# Antibody Fv mutations at the Psb28 interface

The target is the photosystem II reaction center Psb28 protein of Cyanidioschyzon merolae.

Target sequence: MASIQFIQGVDEDIIPTVRLTRSRDGQTGTAVFRFVQPKLLQQQGEITGMYMIDEEGEIVTREVQAKFVNGQPQIIEALYVMKNAQAWERFMRFMNRYAEAKGLSFQRS

Starting Fv, numbered sequentially along each chain: VH: QVQLVQSGAEVKKPGASVKVSCKAFGYTFEIFNVHWVRQAPGQGLEWVGWILPIFDETKYAQKFQGRVTMTRDTSISTAYMELSRLRSDDTAVYYCARLVLGSRSYRFDVWGQGTMVTVSS VL: DIQMTQSPSSVSASVGDRVTIACRASQDISSYLNWYQQRPGKAPQLLIYAASTLQSGVPSRFSGSGSGTDFTLTINSLQPEDFATYYCQQATYSTATFGGGTKLEIK

This is the structural model for those sequences.
């Protein structure tokens, strides 16, 4: 059910690594997603952001960056900033669902 | 299959400490809060606190603040609860449970089997 | 700080009876109320969440209702395995609060 899309309607099947941070008071946080050779690099379509989709709807970040190796885009990184506790909880509900469906690994910052 | 398996029963004297373990299987341990709940003989369920393993972030019920420490080892998917300066009224079964974050309800969907801690002089 | 009050504290009933257990929250918790069943000597098991949604594998003779502050667990046509203690619970991201429990005993 939970999925990530870079092109609307197209699920990204590559499982990212994720680096999470959280402020000491629990009111802010960040997530950096890193996709190595993601499916979107083999597709025609305009990247408008990264969409995190589950039964509650979608969470969107426009902070998406391609990284190049030998002149070819090989890596997509996306940054999602959580500005309050409500955003953190909503994001954690998505992450719980995504991890149950797909698996995940984490980098400690 | 999602499962939580706890360490065996403990017998302690007043003033000692106890450390109970809770090993997780079949899910991504790091991003689900693990709660601890205790039950004295013949009594109801009493919430102790939780740990979020990815950040080693904890919250404790006020009653236990200063006597409880929750830790984890993510390399073996194991949460720990340590209770110090034990008293006879700390005699209870201690459970760990996984919190599921649902859109309509947060709930404990999987529980460990419980660890009996007996404090007697 | 939310307090959960269950009533009755115990009830005696026979196989085949219908039993109703009440839970009251000290403030409005919408439908964010869970029920757990605990058989003697066993860990609690999730029975109902979001006031009325049955956990997978729970028999249809169990039902939950209510919203706001007043909630009810109903067991239709009691079976021998239903003689247990039942707990309501409200949980947020930060805390969890259980009711005092209702012990259901065979008459």
């Amino acid at each position: 059910m939970a999925s990530i899309q870079f092109i609307q309607g197209v699920d990204e099947d590559i499982i990212p690594t994720v680096r999470l941070t959280r402020s000491r008071d629990g009111q802010t946080g960040t997530a950096v997603f890193r996709f190595v050779q993601p499916k979107l690099l083999q597709q025609q379509g305009e990247i408008t952001g990264m969409y995190m989709i589950d039964e509650e709807g979608e969470i969107v970040t426009r902070e998406v960056q391609a990284k190049f190796v030998n002149g070819q885009p090989q890596i997509i990184e996306a940054l999602y900033v959580m500005k309050n506790a409500q955003a953190w909880e909503r994001f954690m509900r998505f992450m719980n669902r995504y991890a149950e469906a797909k698996g995940l690994s984490f980098q400690r910052s | 299959q999602v499962q939580l398996v706890q360490s065996g029963a403990e017998v302690k004297k007043p003033g000692a400490s106890v450390k109970v373990s809770c090993k997780a299987f079949g899910y991504t341990f790091e991003i689900f809060n693990v709660h601890w709940v205790r039950q004295a003989p013949g009594q109801g369920l009493e919430w102790v606190g939780w740990i979020l393993p990815i950040f080693d972030e904890t919250k404790y019920a006020q009653k236990f603040q200063g006597r409880v420490t929750m830790t984890r080892d993510t390399s073996i998917s194991t949460a720990y609860m340590e209770l110090s300066r034990l008293r006879s009224d700390d005699t209870a079964v201690y459970y760990c449970a996984r919190l599921v974050l649902g859109s309509r309800s947060y709930r404990f969907d999987v529980w460990g089997q419980g660890t009996m801690v007996t404090v007697s002089s | 700080d939310i307090q959960m009050t269950q009533s009755p504290s115990s009830v005696s009933a026979s196989v085949g009876d219908r039993v109703t257990i009440a839970c009251r929250a000290s403030q409005d918790i919408s439908s964010y109320l869970n029920w757990y069943q605990q058989r003697p000597g066993k860990a609690p098991q999730l029975l109902i969440y979001a006031a009325s949604t049955l956990q997978s594998g729970v028999p249809s003779r169990f039902s939950g209702s209510g919203s706001g502050t007043d909630f009810t667990l109903t067991i239709n046509s009691l079976q021998p395995e239903d003689f247990a203690t039942y707990y309501c619970q409200q949980a947020t991201y930060s805390t969890a609060t259980f009711g005092g429990g209702t012990k259901l005993e065979i008459k």

All structures and outcomes reflect a prediction model's view of the interface rather than laboratory measurements.

## CDR-H3 and CDR-L1

Heavy-chain L101→M probably lowers predicted affinity relative to the starting design, which is the initial reference. In CDR-H3, methionine lies against target M92, R93 and N96, as leucine does. Contacts form elsewhere, but hydrogen bonds disappear between heavy-chain I31 and target N96 and between heavy-chain Y106 and target E89. Branched leucine may seat the loop better on this target helix.

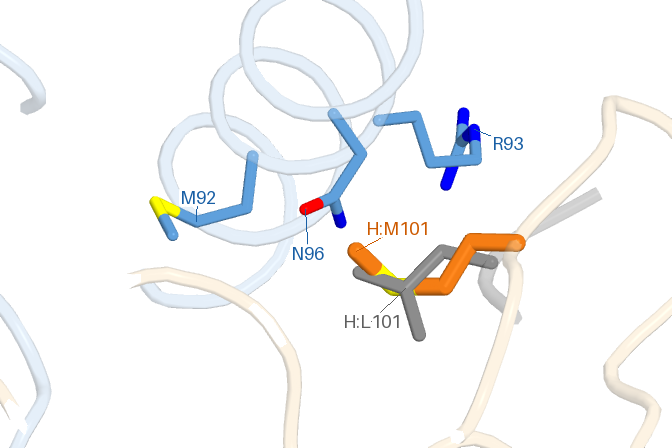
Heavy-chain L101→M beside target M92, R93 and N96, with the old side chain gray, the new one orange and target residues blue. These views use one predicted model apiece and draw its polar contacts as dashes; the description keeps to bonds found in a majority of the models.

Light-chain Y32→R is predicted to undermine the interaction and is set aside. Neither side chain at this CDR-L1 position touches the target steadily. The effect appears indirect: heavy-chain I54 leaves target L20, and light-chain Y93 loses its hydrogen bond to target W88.

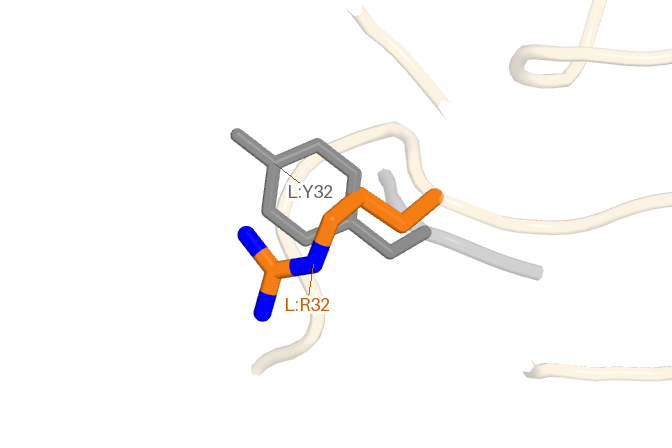
Light-chain Y32→R, with no target residue close enough to show.

## CDR-H1

With heavy-chain T28→V present, the hold on the target is expected to tighten, and this design becomes the reference. Threonine touches only target F106, whereas valine also reaches target A99 and G103, and heavy-chain E30 joins it against F106. Replacing a hydroxyl with a methyl group plausibly suits this nonpolar patch at the helix end.

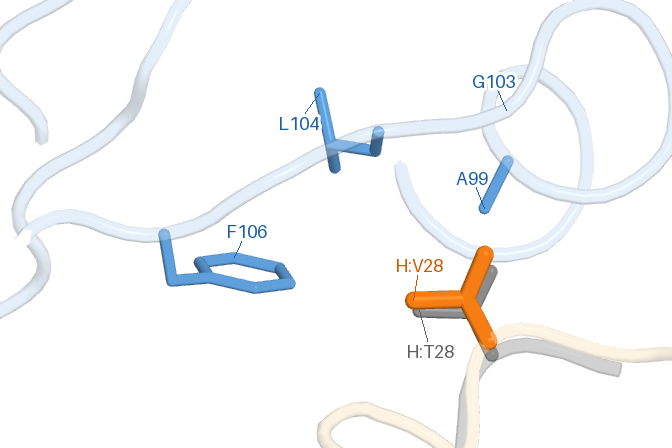
Heavy-chain T28→V beside target A99, G103, L104 and F106.

Predicted binding by the heavy-chain I31→L + F32→Y variant falls far behind that of the reference. In the reference, I31 rests on target M92, M95 and F106 and makes a backbone hydrogen bond to target N96, while F32 covers target N96 and E100. The variant cannot be placed reliably. These positions may demand a close fit, but the mutations' effects cannot be separated.

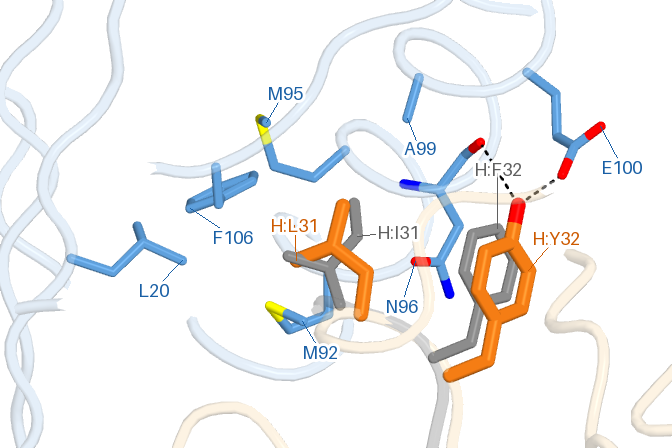
Heavy-chain I31→L + F32→Y beside target M92, M95, N96, E100 and F106.

## CDR-H3 and the light-chain loops

Once heavy-chain S103→D is made, the Fv is predicted to grip more loosely than the reference. This CDR-H3 residue still touches target E56 but now brings a like charge close to it, so repulsion may contribute. Heavy-chain L101 and Y106 also lose packing against target N96 and R93, respectively.

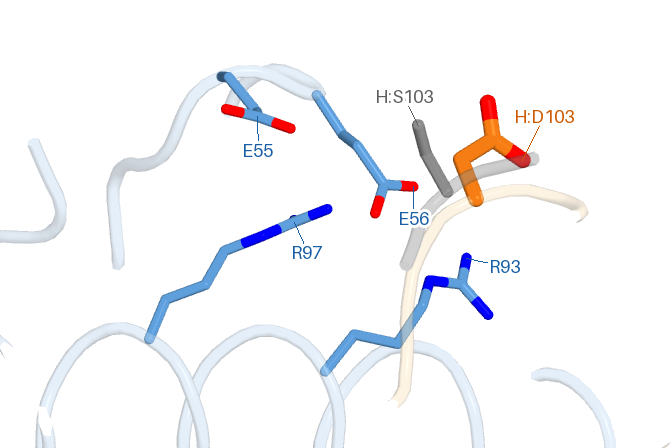
Heavy-chain S103→D beside target E55, E56, R93 and R97.

For heavy-chain L101→R, the prediction is a probable loss in affinity. Arginine forms a salt bridge with target E89 and still meets M92, but gives up leucine's packing against target R93 and N96. Heavy-chain Y106 loses its hydrogen bond to R93 as well. The charge pair apparently cannot replace a well-fitted hydrophobic side chain.

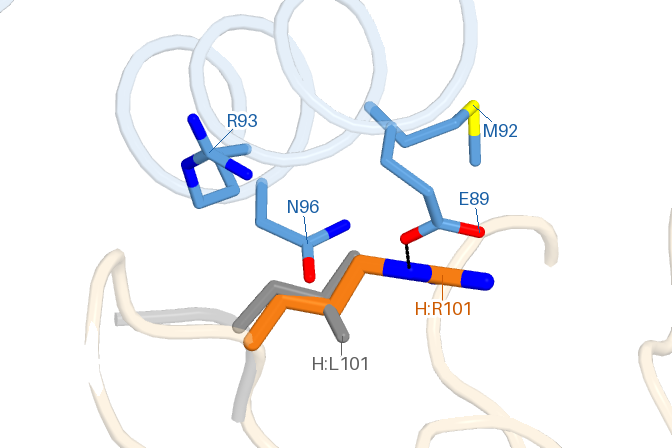
Heavy-chain L101→R beside target E89, M92, R93 and N96.

Owing to heavy-chain L101→N, the modelled interaction is severely undermined. No dependable binding arrangement emerges, so the new contacts are unknown. Asparagine is close to leucine in size but polar, which suggests that covering target M92 and the aliphatic stem of R93 requires nonpolar character as well as shape.

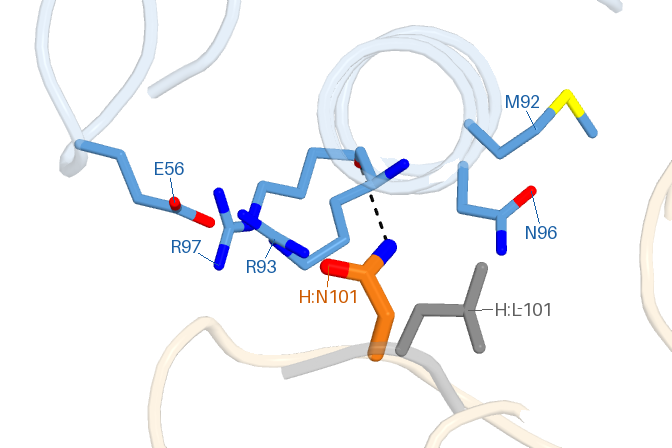
Heavy-chain L101→N beside target M92, R93, N96 and R97.

With light-chain Y93→L present, the hold is expected to loosen slightly, so the reference stands. In CDR-L3, leucine keeps the contact with target E89 but cannot make tyrosine's hydrogen bonds to target R22 and W88. Heavy-chain I31 also leaves target M92. New hydrogen bonds, from heavy-chain T74 to target R108 and from heavy-chain L101 to target N96, may partly compensate.

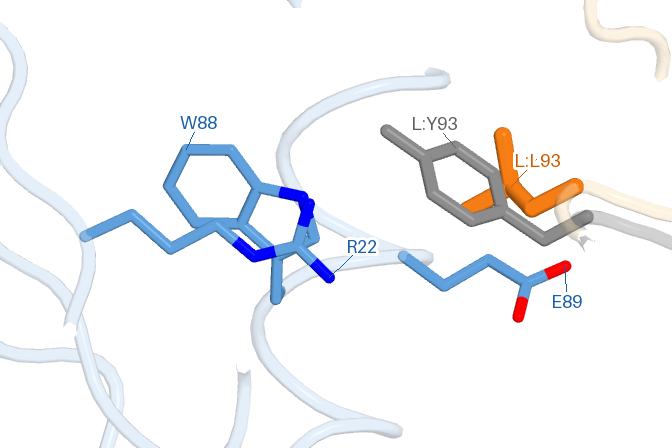
Light-chain Y93→L beside target R22, W88 and E89.

Predicted binding by the heavy-chain S103→K variant trails that of the reference. Like serine, lysine touches target E56, forming no salt bridge despite its opposite charge, and heavy-chain Y106 loses its packing against target R93. Since aspartate also fares worse, this position may prefer a compact, uncharged residue.

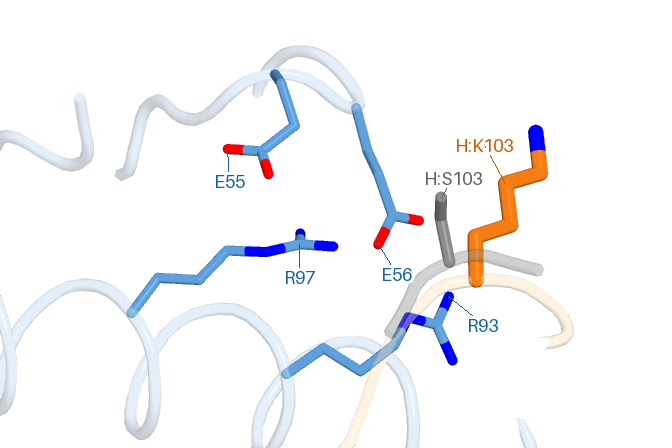
Heavy-chain S103→K beside target E55, E56, R93 and R97.

Once light-chain Y32→R + A96→S is introduced, the Fv is predicted to grip slightly more tightly, and both mutations enter the reference. Neither position, in CDR-L1 and CDR-L3 respectively, has a persistent target contact before or after, so contacts do not explain the gain. Y32→R alone is unfavorable in the starting design, but A96→S is not examined alone, and the credit belongs to the pair.

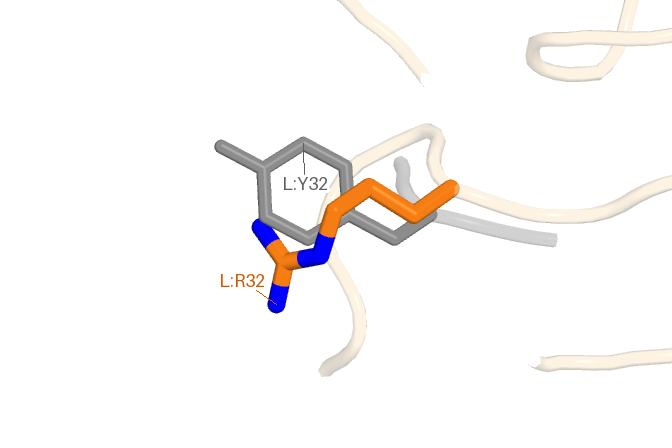
Light-chain Y32→R, with no target residue near enough to appear.

## CDR-H1, CDR-H3 and CDR-L3

The reversion heavy-chain V28→T probably costs predicted affinity, and valine is retained. Threonine stays on target F106 but loses A99, and heavy-chain S103 loses its hydrogen bond to target E55. The result agrees with the forward mutation and supports a nonpolar preference at this CDR-H1 position.

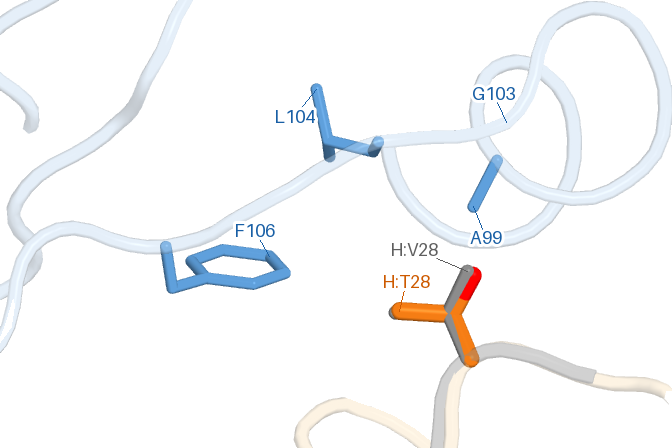
Heavy-chain V28→T beside target A99, G103, L104 and F106.

Heavy-chain V100→L leaves the computed interaction essentially undisturbed and is not carried forward. Valine in CDR-H3 only grazes target N96, and leucine makes no lasting contact. This side chain probably contributes little directly, although it neighbors the sensitive heavy-chain L101.

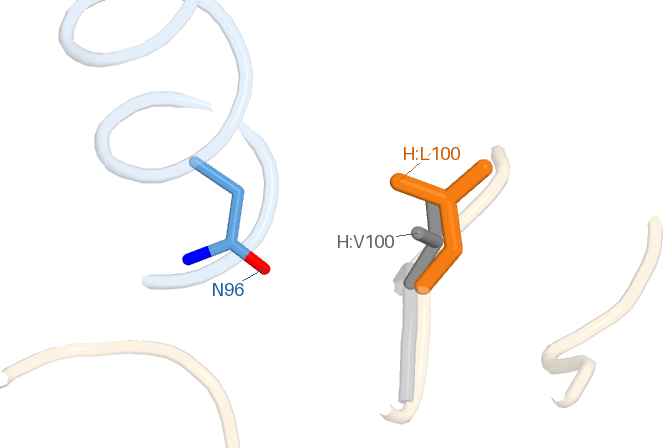
Heavy-chain V100→L beside target N96.

With heavy-chain S103→P present, the hold is expected to stay about the same, and the reference keeps serine. Proline gives up the hydrogen bond to target E55 but lies against E55 and E56. That bond thus seems replaceable, consistent with small size and neutrality mattering more here.

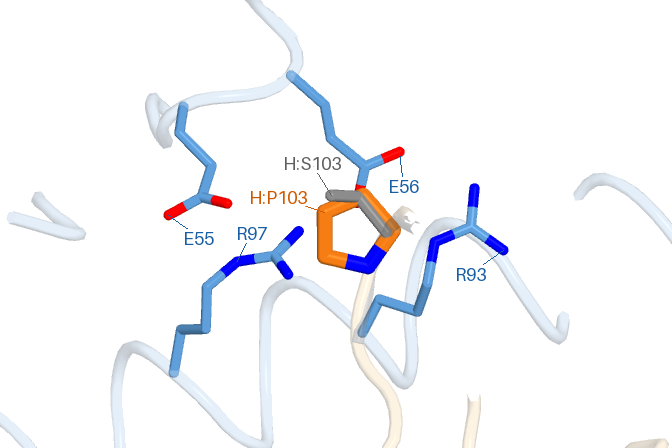
Heavy-chain S103→P beside target E55, E56, R93 and R97.

Predicted binding by the light-chain Y93→L variant surpasses that of the current reference, which it replaces. Leucine again keeps target E89 and forfeits the hydrogen bonds to target R22 and W88, while heavy-chain S103 gains packing against target E55. The same mutation is slightly unfavorable without light-chain Y32→R + A96→S. That pair may alter how CDR-L3 accommodates leucine, although the local contacts do not explain the reversal.

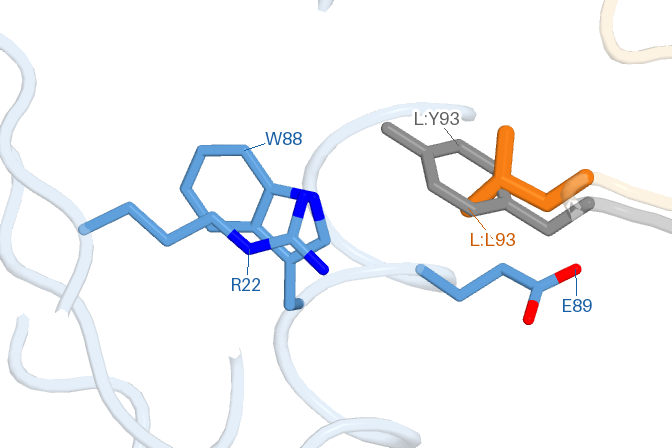
Light-chain Y93→L beside target R22, W88 and E89.

## Around target E100

Once heavy-chain R98→K is made, the Fv is predicted to grip more loosely than the reference. Lysine preserves the salt bridge from the base of CDR-H3 to target E100. However, heavy-chain L101 loses its backbone hydrogen bond to target N96, and heavy-chain S103 its packing against target E55. Arginine's broad guanidinium group may help position the loop as well as supplying charge.

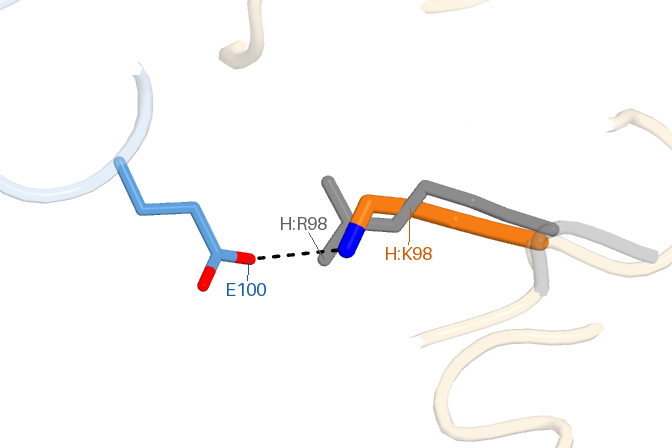
Heavy-chain R98→K beside target E100.

For heavy-chain F32→N + R98→H, the prediction points to a large loss in affinity. Asparagine in CDR-H1 trades aromatic packing against target N96 and E100 for a hydrogen bond to N96, while heavy-chain I31 loses its own bond to that residue. Histidine, shorter than arginine and mostly neutral, loses the salt bridge to target E100. Either mutation, or both, could be responsible.

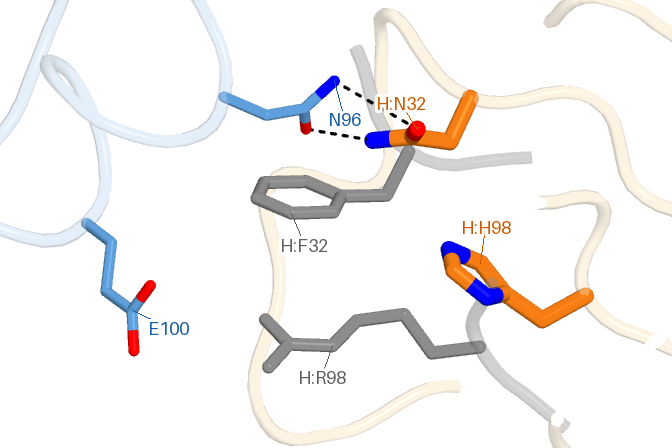
Heavy-chain F32→N + R98→H beside target N96 and E100.

## CDR-H2

Owing to heavy-chain F55→Y, the modelled interaction is greatly weakened. The ring still lies against target L20, T21, R22 and W88, and tyrosine adds a hydrogen bond to the T21 backbone. Heavy-chain L101, however, loses its backbone hydrogen bond to target N96. Accommodating the hydroxyl may carry a desolvation cost or shift the Fv, though the contacts hardly explain so large an effect.

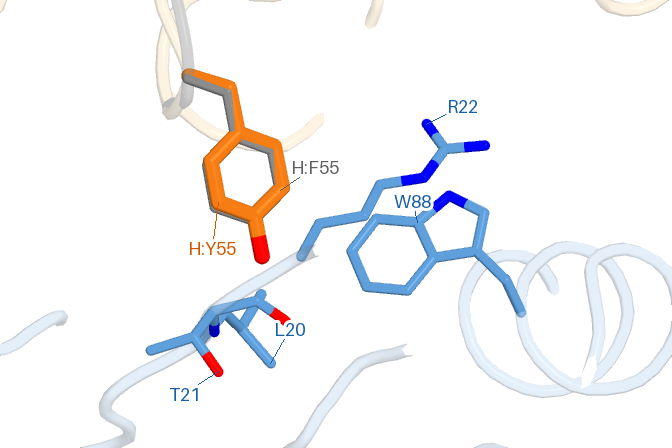
Heavy-chain F55→Y beside target L20, T21, R22 and W88.

## The whole interface

The best design carries heavy-chain T28→V and light-chain Y32→R + Y93→L + A96→S, and its predicted binding is far better than that of the starting Fv.

Final sequence: VH: QVQLVQSGAEVKKPGASVKVSCKAFGYVFEIFNVHWVRQAPGQGLEWVGWILPIFDETKYAQKFQGRVTMTRDTSISTAYMELSRLRSDDTAVYYCARLVLGSRSYRFDVWGQGTMVTVSS VL: DIQMTQSPSSVSASVGDRVTIACRASQDISSRLNWYQQRPGKAPQLLIYAASTLQSGVPSRFSGSGSGTDFTLTINSLQPEDFATYYCQQATLSTSTFGGGTKLEIK

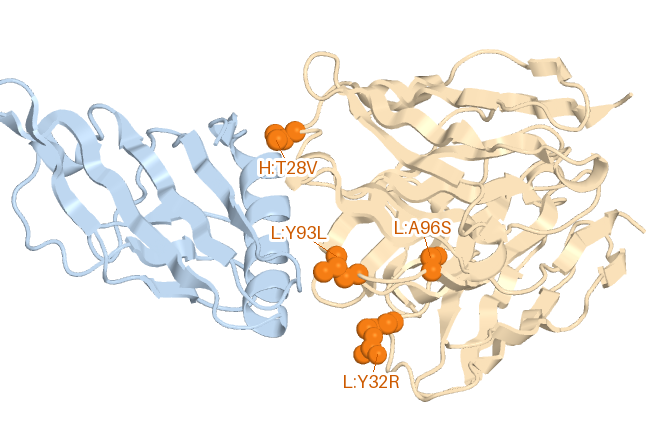
The final complex, with the target pale blue, the Fv pale orange and side chains that differ from the start as orange spheres.

The predictions favor an interface carried by closely fitted, nonpolar heavy-chain residues: V28 and I31 around target A99 and F106, F32 against target N96 and E100, I54 and F55 on the target strand at L20, and L101 against target M92, R93 and N96. Polar support comes from heavy-chain R98, preferred over lysine opposite target E100. Heavy-chain E57 pairs with target R22, and heavy-chain Y106 hydrogen-bonds to target E89 and R93, although neither position is varied.

They also favor a compact, neutral residue at heavy-chain position 103, and leucine at light-chain position 93 when Y32→R + A96→S accompanies it. They disfavor charge at heavy-chain position 103, flexible or polar replacements for heavy-chain L101, a hydroxyl on heavy-chain F55, and the paired mutations involving heavy-chain F32. An added hydrogen bond or salt bridge does not by itself improve predicted binding to this surface.